# Refining an antibody against a bacterial acylphosphatase

The target is an acylphosphatase from Bacteroidota, a small enzyme of a family that hydrolyses acyl phosphates. Its site spans a helical stretch, the loop that follows and neighbouring strands. Every structure and binding outcome here is computed, not measured.

Target sequence: MTALQITISGRVQGVGFRYYIFRAAQELRIKGIIKNLPDGKVYIEAEGDPQNIEIFLEKCREGPPLAYVTHIHITECLPSGYNDFRVAYGY

Starting antibody Fv: VH: QVQLQESGPGLVAPSQSLSITCTVSGFSRAFYRDNWVRQPPGKGLEWLGMILTSGSAYYNSALKSRLSISKDNSKSQVFLKMNSLHTDDTARYYCARANVWDMEYWGQGTTLTVSS VL: DIVLTQSPASLSASVGETVTITCRASGNIKNYLAWYQQKQGKSPQLLVYYADELADGVPSRFSGSGSGTQYSLKINSLQPEDFGSYYCQHDRFFTATFGGGTKLEIK

A model of the two together, with the target as the first chain:
Amino acid sequence: MTALQITISGRVQGVGFRYYIFRAAQELRIKGIIKNLPDGKVYIEAEGDPQNIEIFLEKCREGPPLAYVTHIHITECLPSGYNDFRVAYGY
Amino acid sequence: QVQLQESGPGLVAPSQSLSITCTVSGFSRAFYRDNWVRQPPGKGLEWLGMILTSGSAYYNSALKSRLSISKDNSKSQVFLKMNSLHTDDTARYYCARANVWDMEYWGQGTTLTVSS
Amino acid sequence: DIVLTQSPASLSASVGETVTITCRASGNIKNYLAWYQQKQGKSPQLLVYYADELADGVPSRFSGSGSGTQYSLKINSLQPEDFGSYYCQHDRFFTATFGGGTKLEIK
């Protein structure tokens, strides 16, 4: 079980990014949360099988067609025990 | 202070196998990719493959049938094995660690000569 | 596999000149492109990632640009220490490919 905190910079808000990542998480059985940050970045907590987490990171870098990812910051963390993957609509 | 060092046999006969070890020190991040890259004398860089933190490996499609990349996390080592060597496999072999995608840290490389 | 075509293969220029090296991809690589410098007898060093972001410690006279299938590395006010070879590299879809390289010689 691998758990990461992921912060994504670039043109990543208002482009369908959170929905795109939500679908990737469902396909890869990733648990966690995604939310927009006030500074225009996207924040993700993700936990799952290590191999699926690596594929999930490629999805984060790719993003939906209108997205433009310029940087991804990753910190390993302890699993929080999420039972699903959710989109947060606030801070 | 991140250091990578390749260690290999130097000289190998054709049709034999190559084994090279990359030893990594001073790297503190938990998520990375280790790459193997070679450079024939006077020529450009050729990517051979990578191994992910999970142990999943990916290869240059033209060389895939002859390559094996593995690792030992307890020793901070990454291994390259190449079978069925020919003289055009003569090159300097580098390991490089990506801070996920970009190869930020490189070893000095080790020279392999394939000759009778 | 994506093929990267670098041009020119070699280039001679004087100190103080501005030079541009190009890298063309056979398919859209969505700015997943890096530039490396390799000085004679040394290992490659990362210069640029994400097409236009400078790696730590790289002088501001280096700049990357481009999108889609067309990318460039520009070196303003060329210095003697810039002599060497330059490689573009993409990493998309769990594969990486280097361009053929550009040898930069100082006149």

Antibody residues carry H: for the heavy chain or L: for the light, and are numbered sequentially along each chain, not by an antibody scheme. Unprefixed residues belong to the target.

The helix presents three acids, E54, E58 and E62, alongside L57 and R61. The loop carries Y68, and a strand runs from T70 to E76. Each round tests replacements on the reference, the best design so far.

## The helix face

Round 1 tries H:F31->Y/L:F94->R, and predicted binding is reduced. H:F31 packs against L4, I53, E54 and L57; tyrosine keeps the last two and reaches I74, but leaves L4 and I53. Arginine gives up the packing of L:F94 on E58 and finds no lasting partner, despite the nearby acids. Hydrogen bonds to Q51, E54 and R61 also disappear elsewhere.

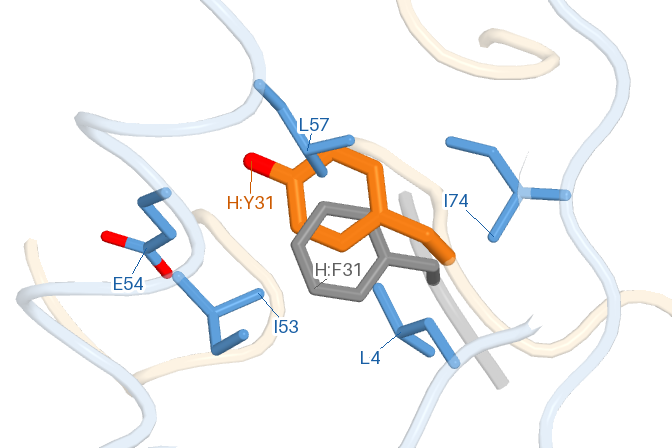
H:F31->Y beside L4, I53, E54, L57 and I74, with the old side chain gray, the new one orange and target residues blue. Only one of the repeated predictions is pictured each time, with dashes for its possible hydrogen bonds; the text counts only contacts that most of the models share.

With L:D91->P/L:F93->I in round 2, the modelled interface deteriorates sharply, and no reliable pose emerges. L:D91 holds R61 through a salt bridge and a backbone hydrogen bond, whereas L:F93 only grazes the target. Proline removes the charge and constrains the backbone, making it the likelier cause.

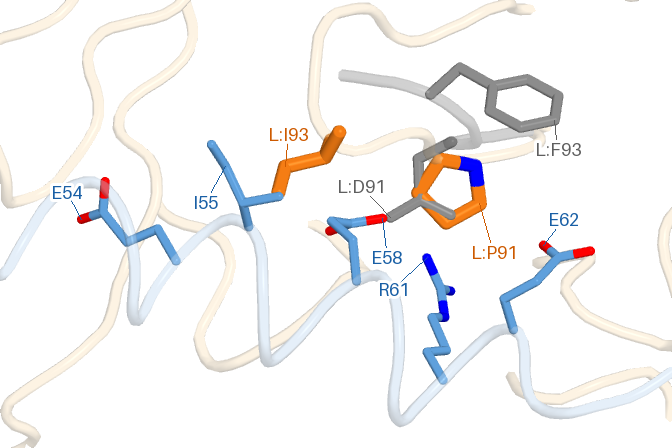
L:D91->P/L:F93->I laid onto the reference pose, near E58, R61 and E62.

Round 3 brings H:L52->S/L:F93->R, and predicted binding is improved. Leucine merely rests against E54, while serine hydrogen-bonds to it, plausibly a better match for a carboxylate. L:R93 remains marginal, and L:Y32 loses its bond to the E62 backbone. Both replacements enter the reference.

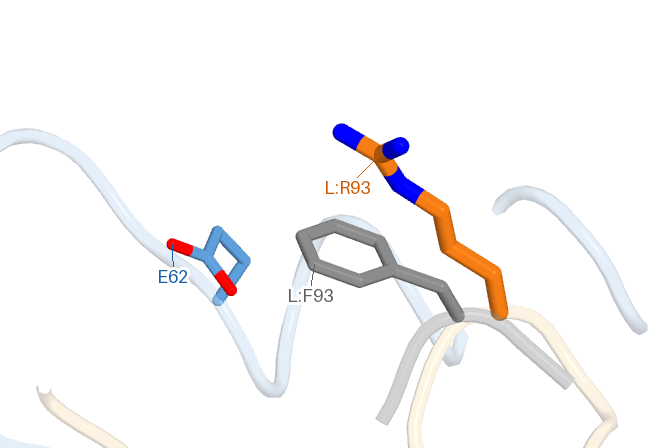
L:F93->R near E62.

In round 4, H:A30->P/H:S54->Q reduces predicted binding. Proline packs on E76 just as alanine does. Glutamine keeps the backbone bond to E54 but loses serine's side-chain bond, suggesting that a short hydroxyl fits better here.

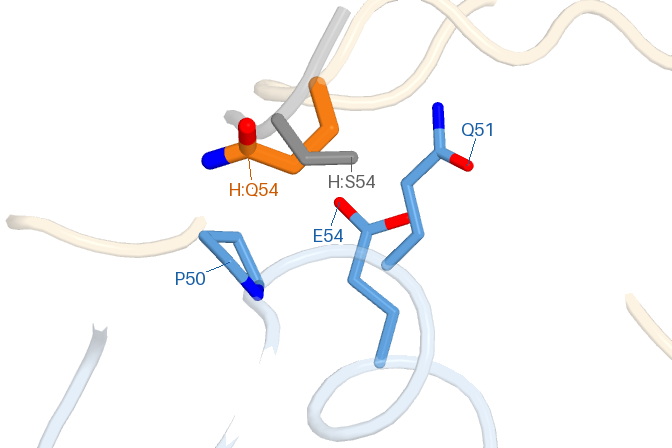
H:S54->Q beside P50, Q51 and E54.

## The charged centre

The modelled interface improves in round 5 with L:Y32->N/L:D91->S/L:R93->N, which is carried forward. L:Y32 bonds to the backbone of R61; asparagine bonds to its side chain and still packs against it. L:S91 exchanges the salt bridge for side-chain and backbone hydrogen bonds to R61. L:N93 adds a backbone bond to E58, and L:K30 gains one to the P64 backbone. Neutral polar groups can apparently hold R61 without an opposing charge.

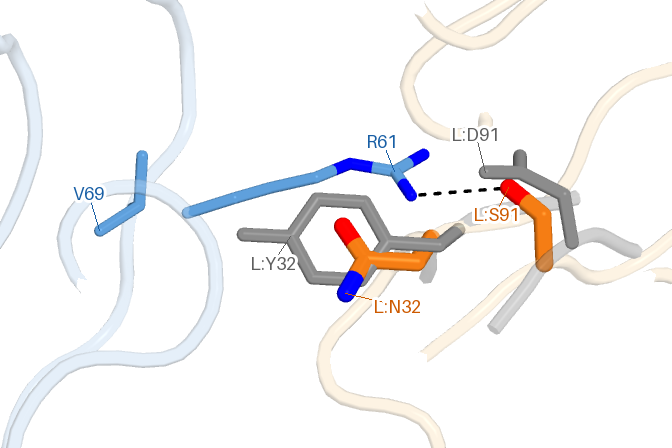
L:Y32->N/L:D91->S beside R61 and V69.

Round 6 tests H:R33->D/L:R92->K, and predicted binding is greatly reduced, with no dependable pose. The two arginines form salt bridges in the reference, H:R33 with E58 and L:R92 with E62. Lysine preserves the charge, but aspartate would face E58 with another acid, so repulsion is the more plausible explanation.

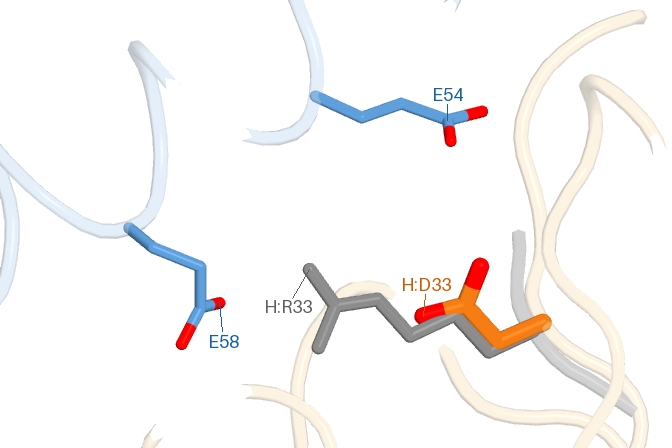
H:R33->D laid onto the reference pose, near E54 and E58.

## The CDR-H1 and CDR-L1 flanks

For H:A30->T/L:N31->G in round 7, predicted binding is improved, and both stay. Where alanine only packs on E76, threonine bonds to it through side chain and backbone. H:F31 also gains contact with E76, and L:Y49 with H71. Glycine surrenders asparagine's hydrogen bond and packing with Y68, a loss that the gains along the strand may outweigh.

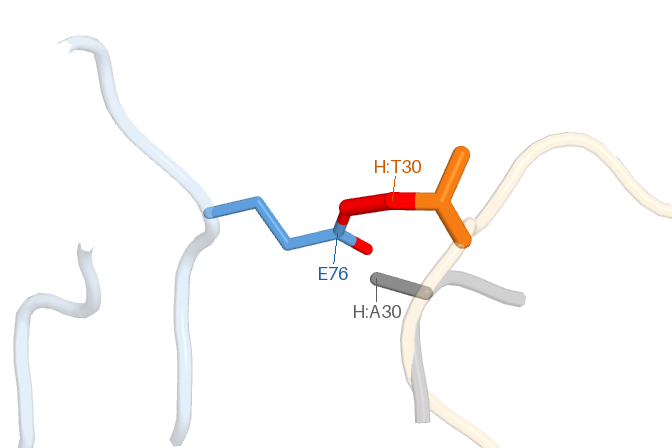
H:A30->T beside E76.

Round 8 combines H:F31->H/H:W101->G/L:S91->E, and the modelled interface deteriorates severely. Tryptophan covers L57, R61, I72 and I74 and bonds to E58; glycine only brushes R61. Histidine trades all of phenylalanine's contacts for packing on L4. L:E91 forms a salt bridge with R61 but sits close to the like-charged E58, and H:T30 loses its bonds to E76. Removing the large indole probably costs much, though the three effects cannot be separated.

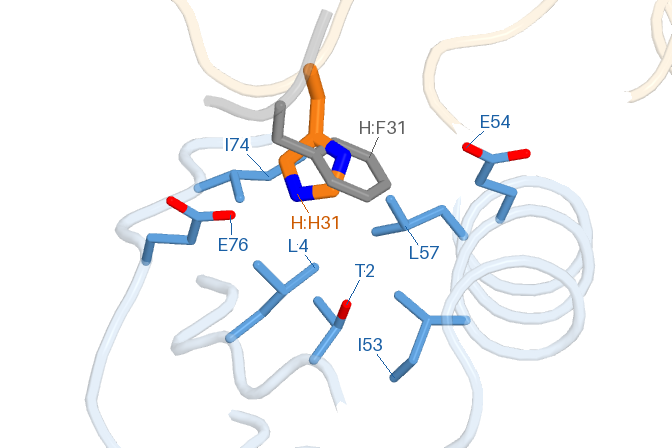
H:F31->H near L4, E54, L57, I74 and E76.

Predicted binding is greatly reduced by H:F31->L/H:R33->E in round 9, and the pose becomes uncertain. Leucine remains hydrophobic, whereas glutamate reverses the charge that pairs with E58. Since both acids tried at H:33 accompany this result, the reversal is the stronger suspect.

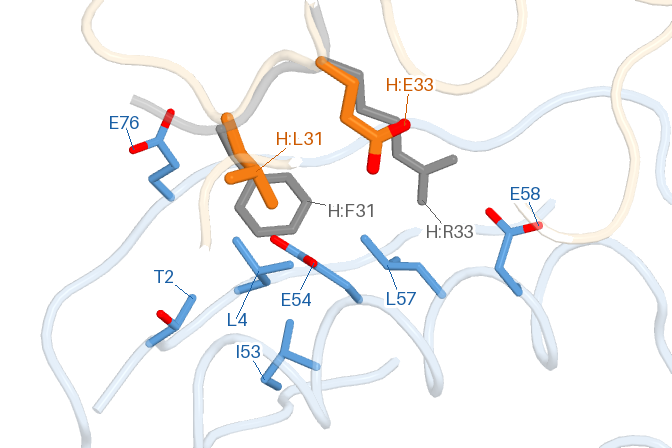
H:F31->L/H:R33->E laid onto the reference pose, near L57, E58 and E76.

Round 10 introduces H:F31->V/H:T53->S/L:E53->N, and the modelled interface improves, giving a new reference. Valine sheds phenylalanine's packing but retains the backbone bond to E76, while H:R29 gains a salt bridge to that acid. H:S53 bonds to E54 through its side chain, where threonine uses its backbone. L:N53 turns a faint contact into a hydrogen bond with the T70 backbone. An aromatic ring at H:31 thus seems dispensable, at least alongside these polar gains.

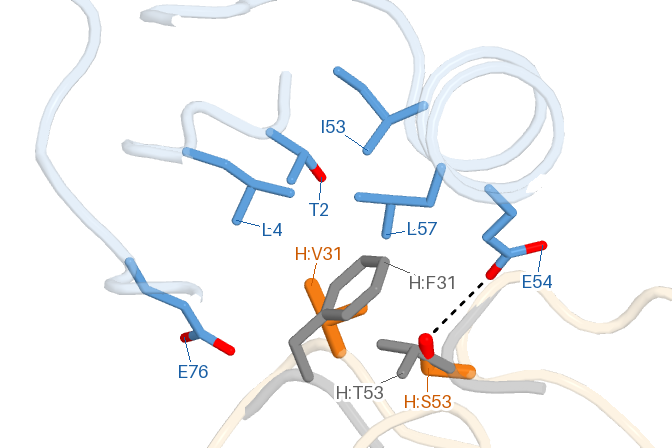
H:F31->V/H:T53->S near L4, E54, L57 and E76.

After H:T30->I/L:R92->K in round 11, predicted binding is essentially unchanged, so the reference stands. Isoleucine substitutes packing for threonine's side-chain bond to E76, and H:V31 loses its backbone bond there. Lysine maintains the salt bridge to E62, and L:K30 adds another. This tolerance of lysine further implicates H:R33->D in round 6.

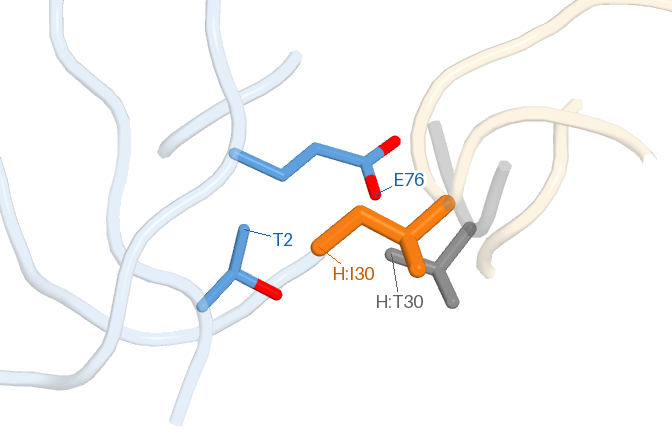
H:T30->I beside T2 and E76.

Round 12 makes H:S53->L/L:G31->N, and the modelled interface deteriorates. Asparagine recovers its bond and packing with Y68. Leucine, however, can bond to E54 only through its backbone, and the H:R29 salt bridge to E76 disappears. Regaining Y68 seems not to compensate.

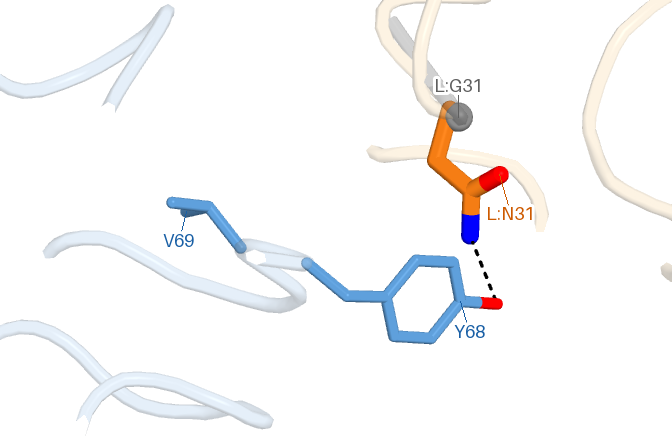
L:G31->N beside Y68 and V69.

## CDR-H2 and the light chain's outer contacts

Round 13 pairs H:S52->N/L:Y50->F; predicted binding holds about level, and neither is kept. Asparagine packs on E54 instead of bonding to it, so serine's bond may not be essential. Phenylalanine preserves tyrosine's packing on T70, H71 and I72 and adds R61, suggesting that the ring matters more than its hydroxyl.

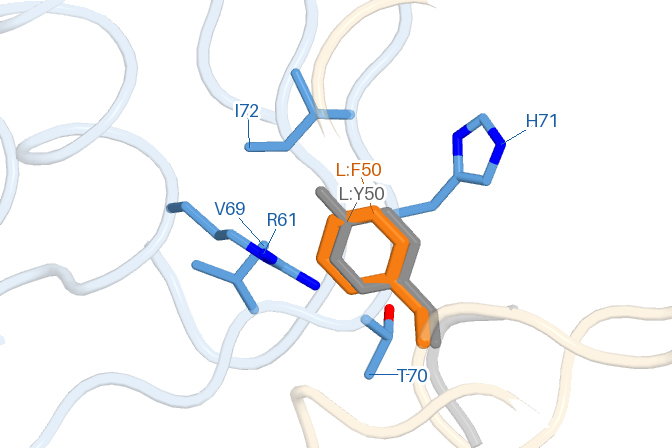
L:Y50->F beside R61, T70, H71 and I72.

Under H:S54->G/L:Y50->I/L:F94->Y in round 14, the modelled interface deteriorates markedly. Glycine bonds to Q51 and E54 through its backbone but loses serine's packing and side-chain bond. Isoleucine no longer reaches I72. L:F94 packs on E54, I55 and E58, whereas tyrosine keeps only E58, and L:N93 loses its bond there. The cost may be spread across all three positions.

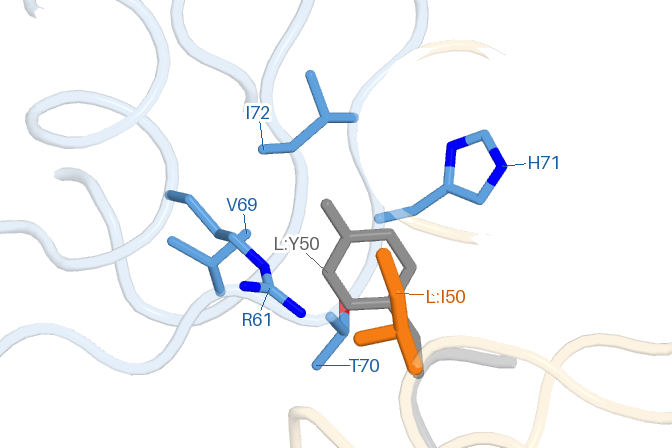
L:Y50->I near R61, T70, H71 and I72.

Round 15 applies L:K30->V/L:Y49->S, and predicted binding is reduced. Lysine donates hydrogen bonds to the backbone of E62, P64 and A67; valine has no side-chain donor and retains only the packing on Y68. Serine loses the framework tyrosine's contact with H71. The L:N32 bond to R61 and the L:R92 salt bridge also vanish, hinting that these outer contacts steady the centre.

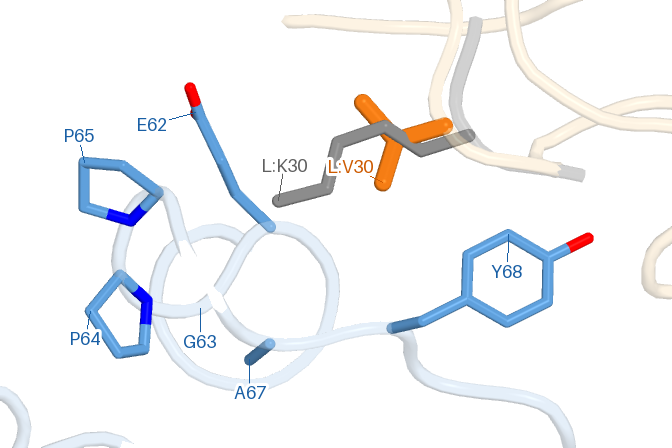
L:K30->V near E62, P64, A67 and Y68.

## The whole interface

The best design is the reference from round 10, which accumulates rounds 3, 5, 7 and 10. Its predicted binding is greatly improved over the start, and its interface is modelled with confidence.

Final Fv: VH: QVQLQESGPGLVAPSQSLSITCTVSGFSRTVYRDNWVRQPPGKGLEWLGMISSSGSAYYNSALKSRLSISKDNSKSQVFLKMNSLHTDDTARYYCARANVWDMEYWGQGTTLTVSS VL: DIVLTQSPASLSASVGETVTITCRASGNIKGNLAWYQQKQGKSPQLLVYYADNLADGVPSRFSGSGSGTQYSLKINSLQPEDFGSYYCQHSRNFTATFGGGTKLEIK

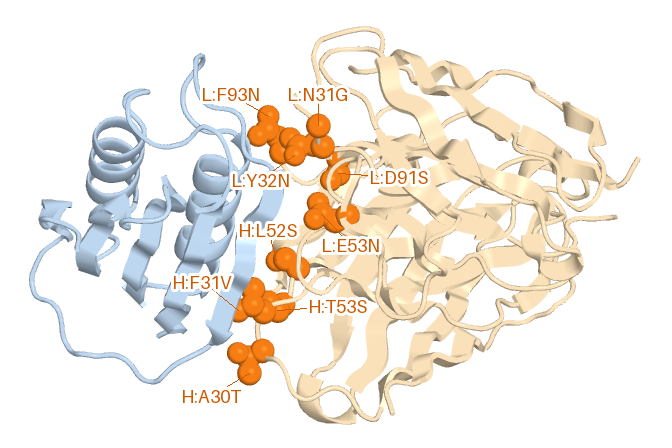
The final complex, with the target pale blue, the antibody pale orange and side chains that differ from the start as orange spheres.

The predictions favor a binder that answers each charged residue of the site, although replacements came in groups and individual credit remains an inference. E58 calls for arginine at H:33, and E62 for arginine or lysine at L:92. E54 suits small hydroxyls at H:52 to H:54, and R61 suits neutral polar partners at L:32 and L:91. E76 is held by H:R29, H:T30 and the backbone of H:V31.

Large rings supply the packing: H:W101 over L57, R61, I72 and I74, L:F94 against the helix, and aromatics at L:49 and L:50 along the strand. L:K30 and L:N53 offer donors to exposed target backbone.

The predictions argue against acids at H:33, proline at L:91, stripping away those rings, and removing the hydroxyl at H:54 or the amine at L:30. Adding positive charge near the acids, as at L:94, does not by itself secure a contact.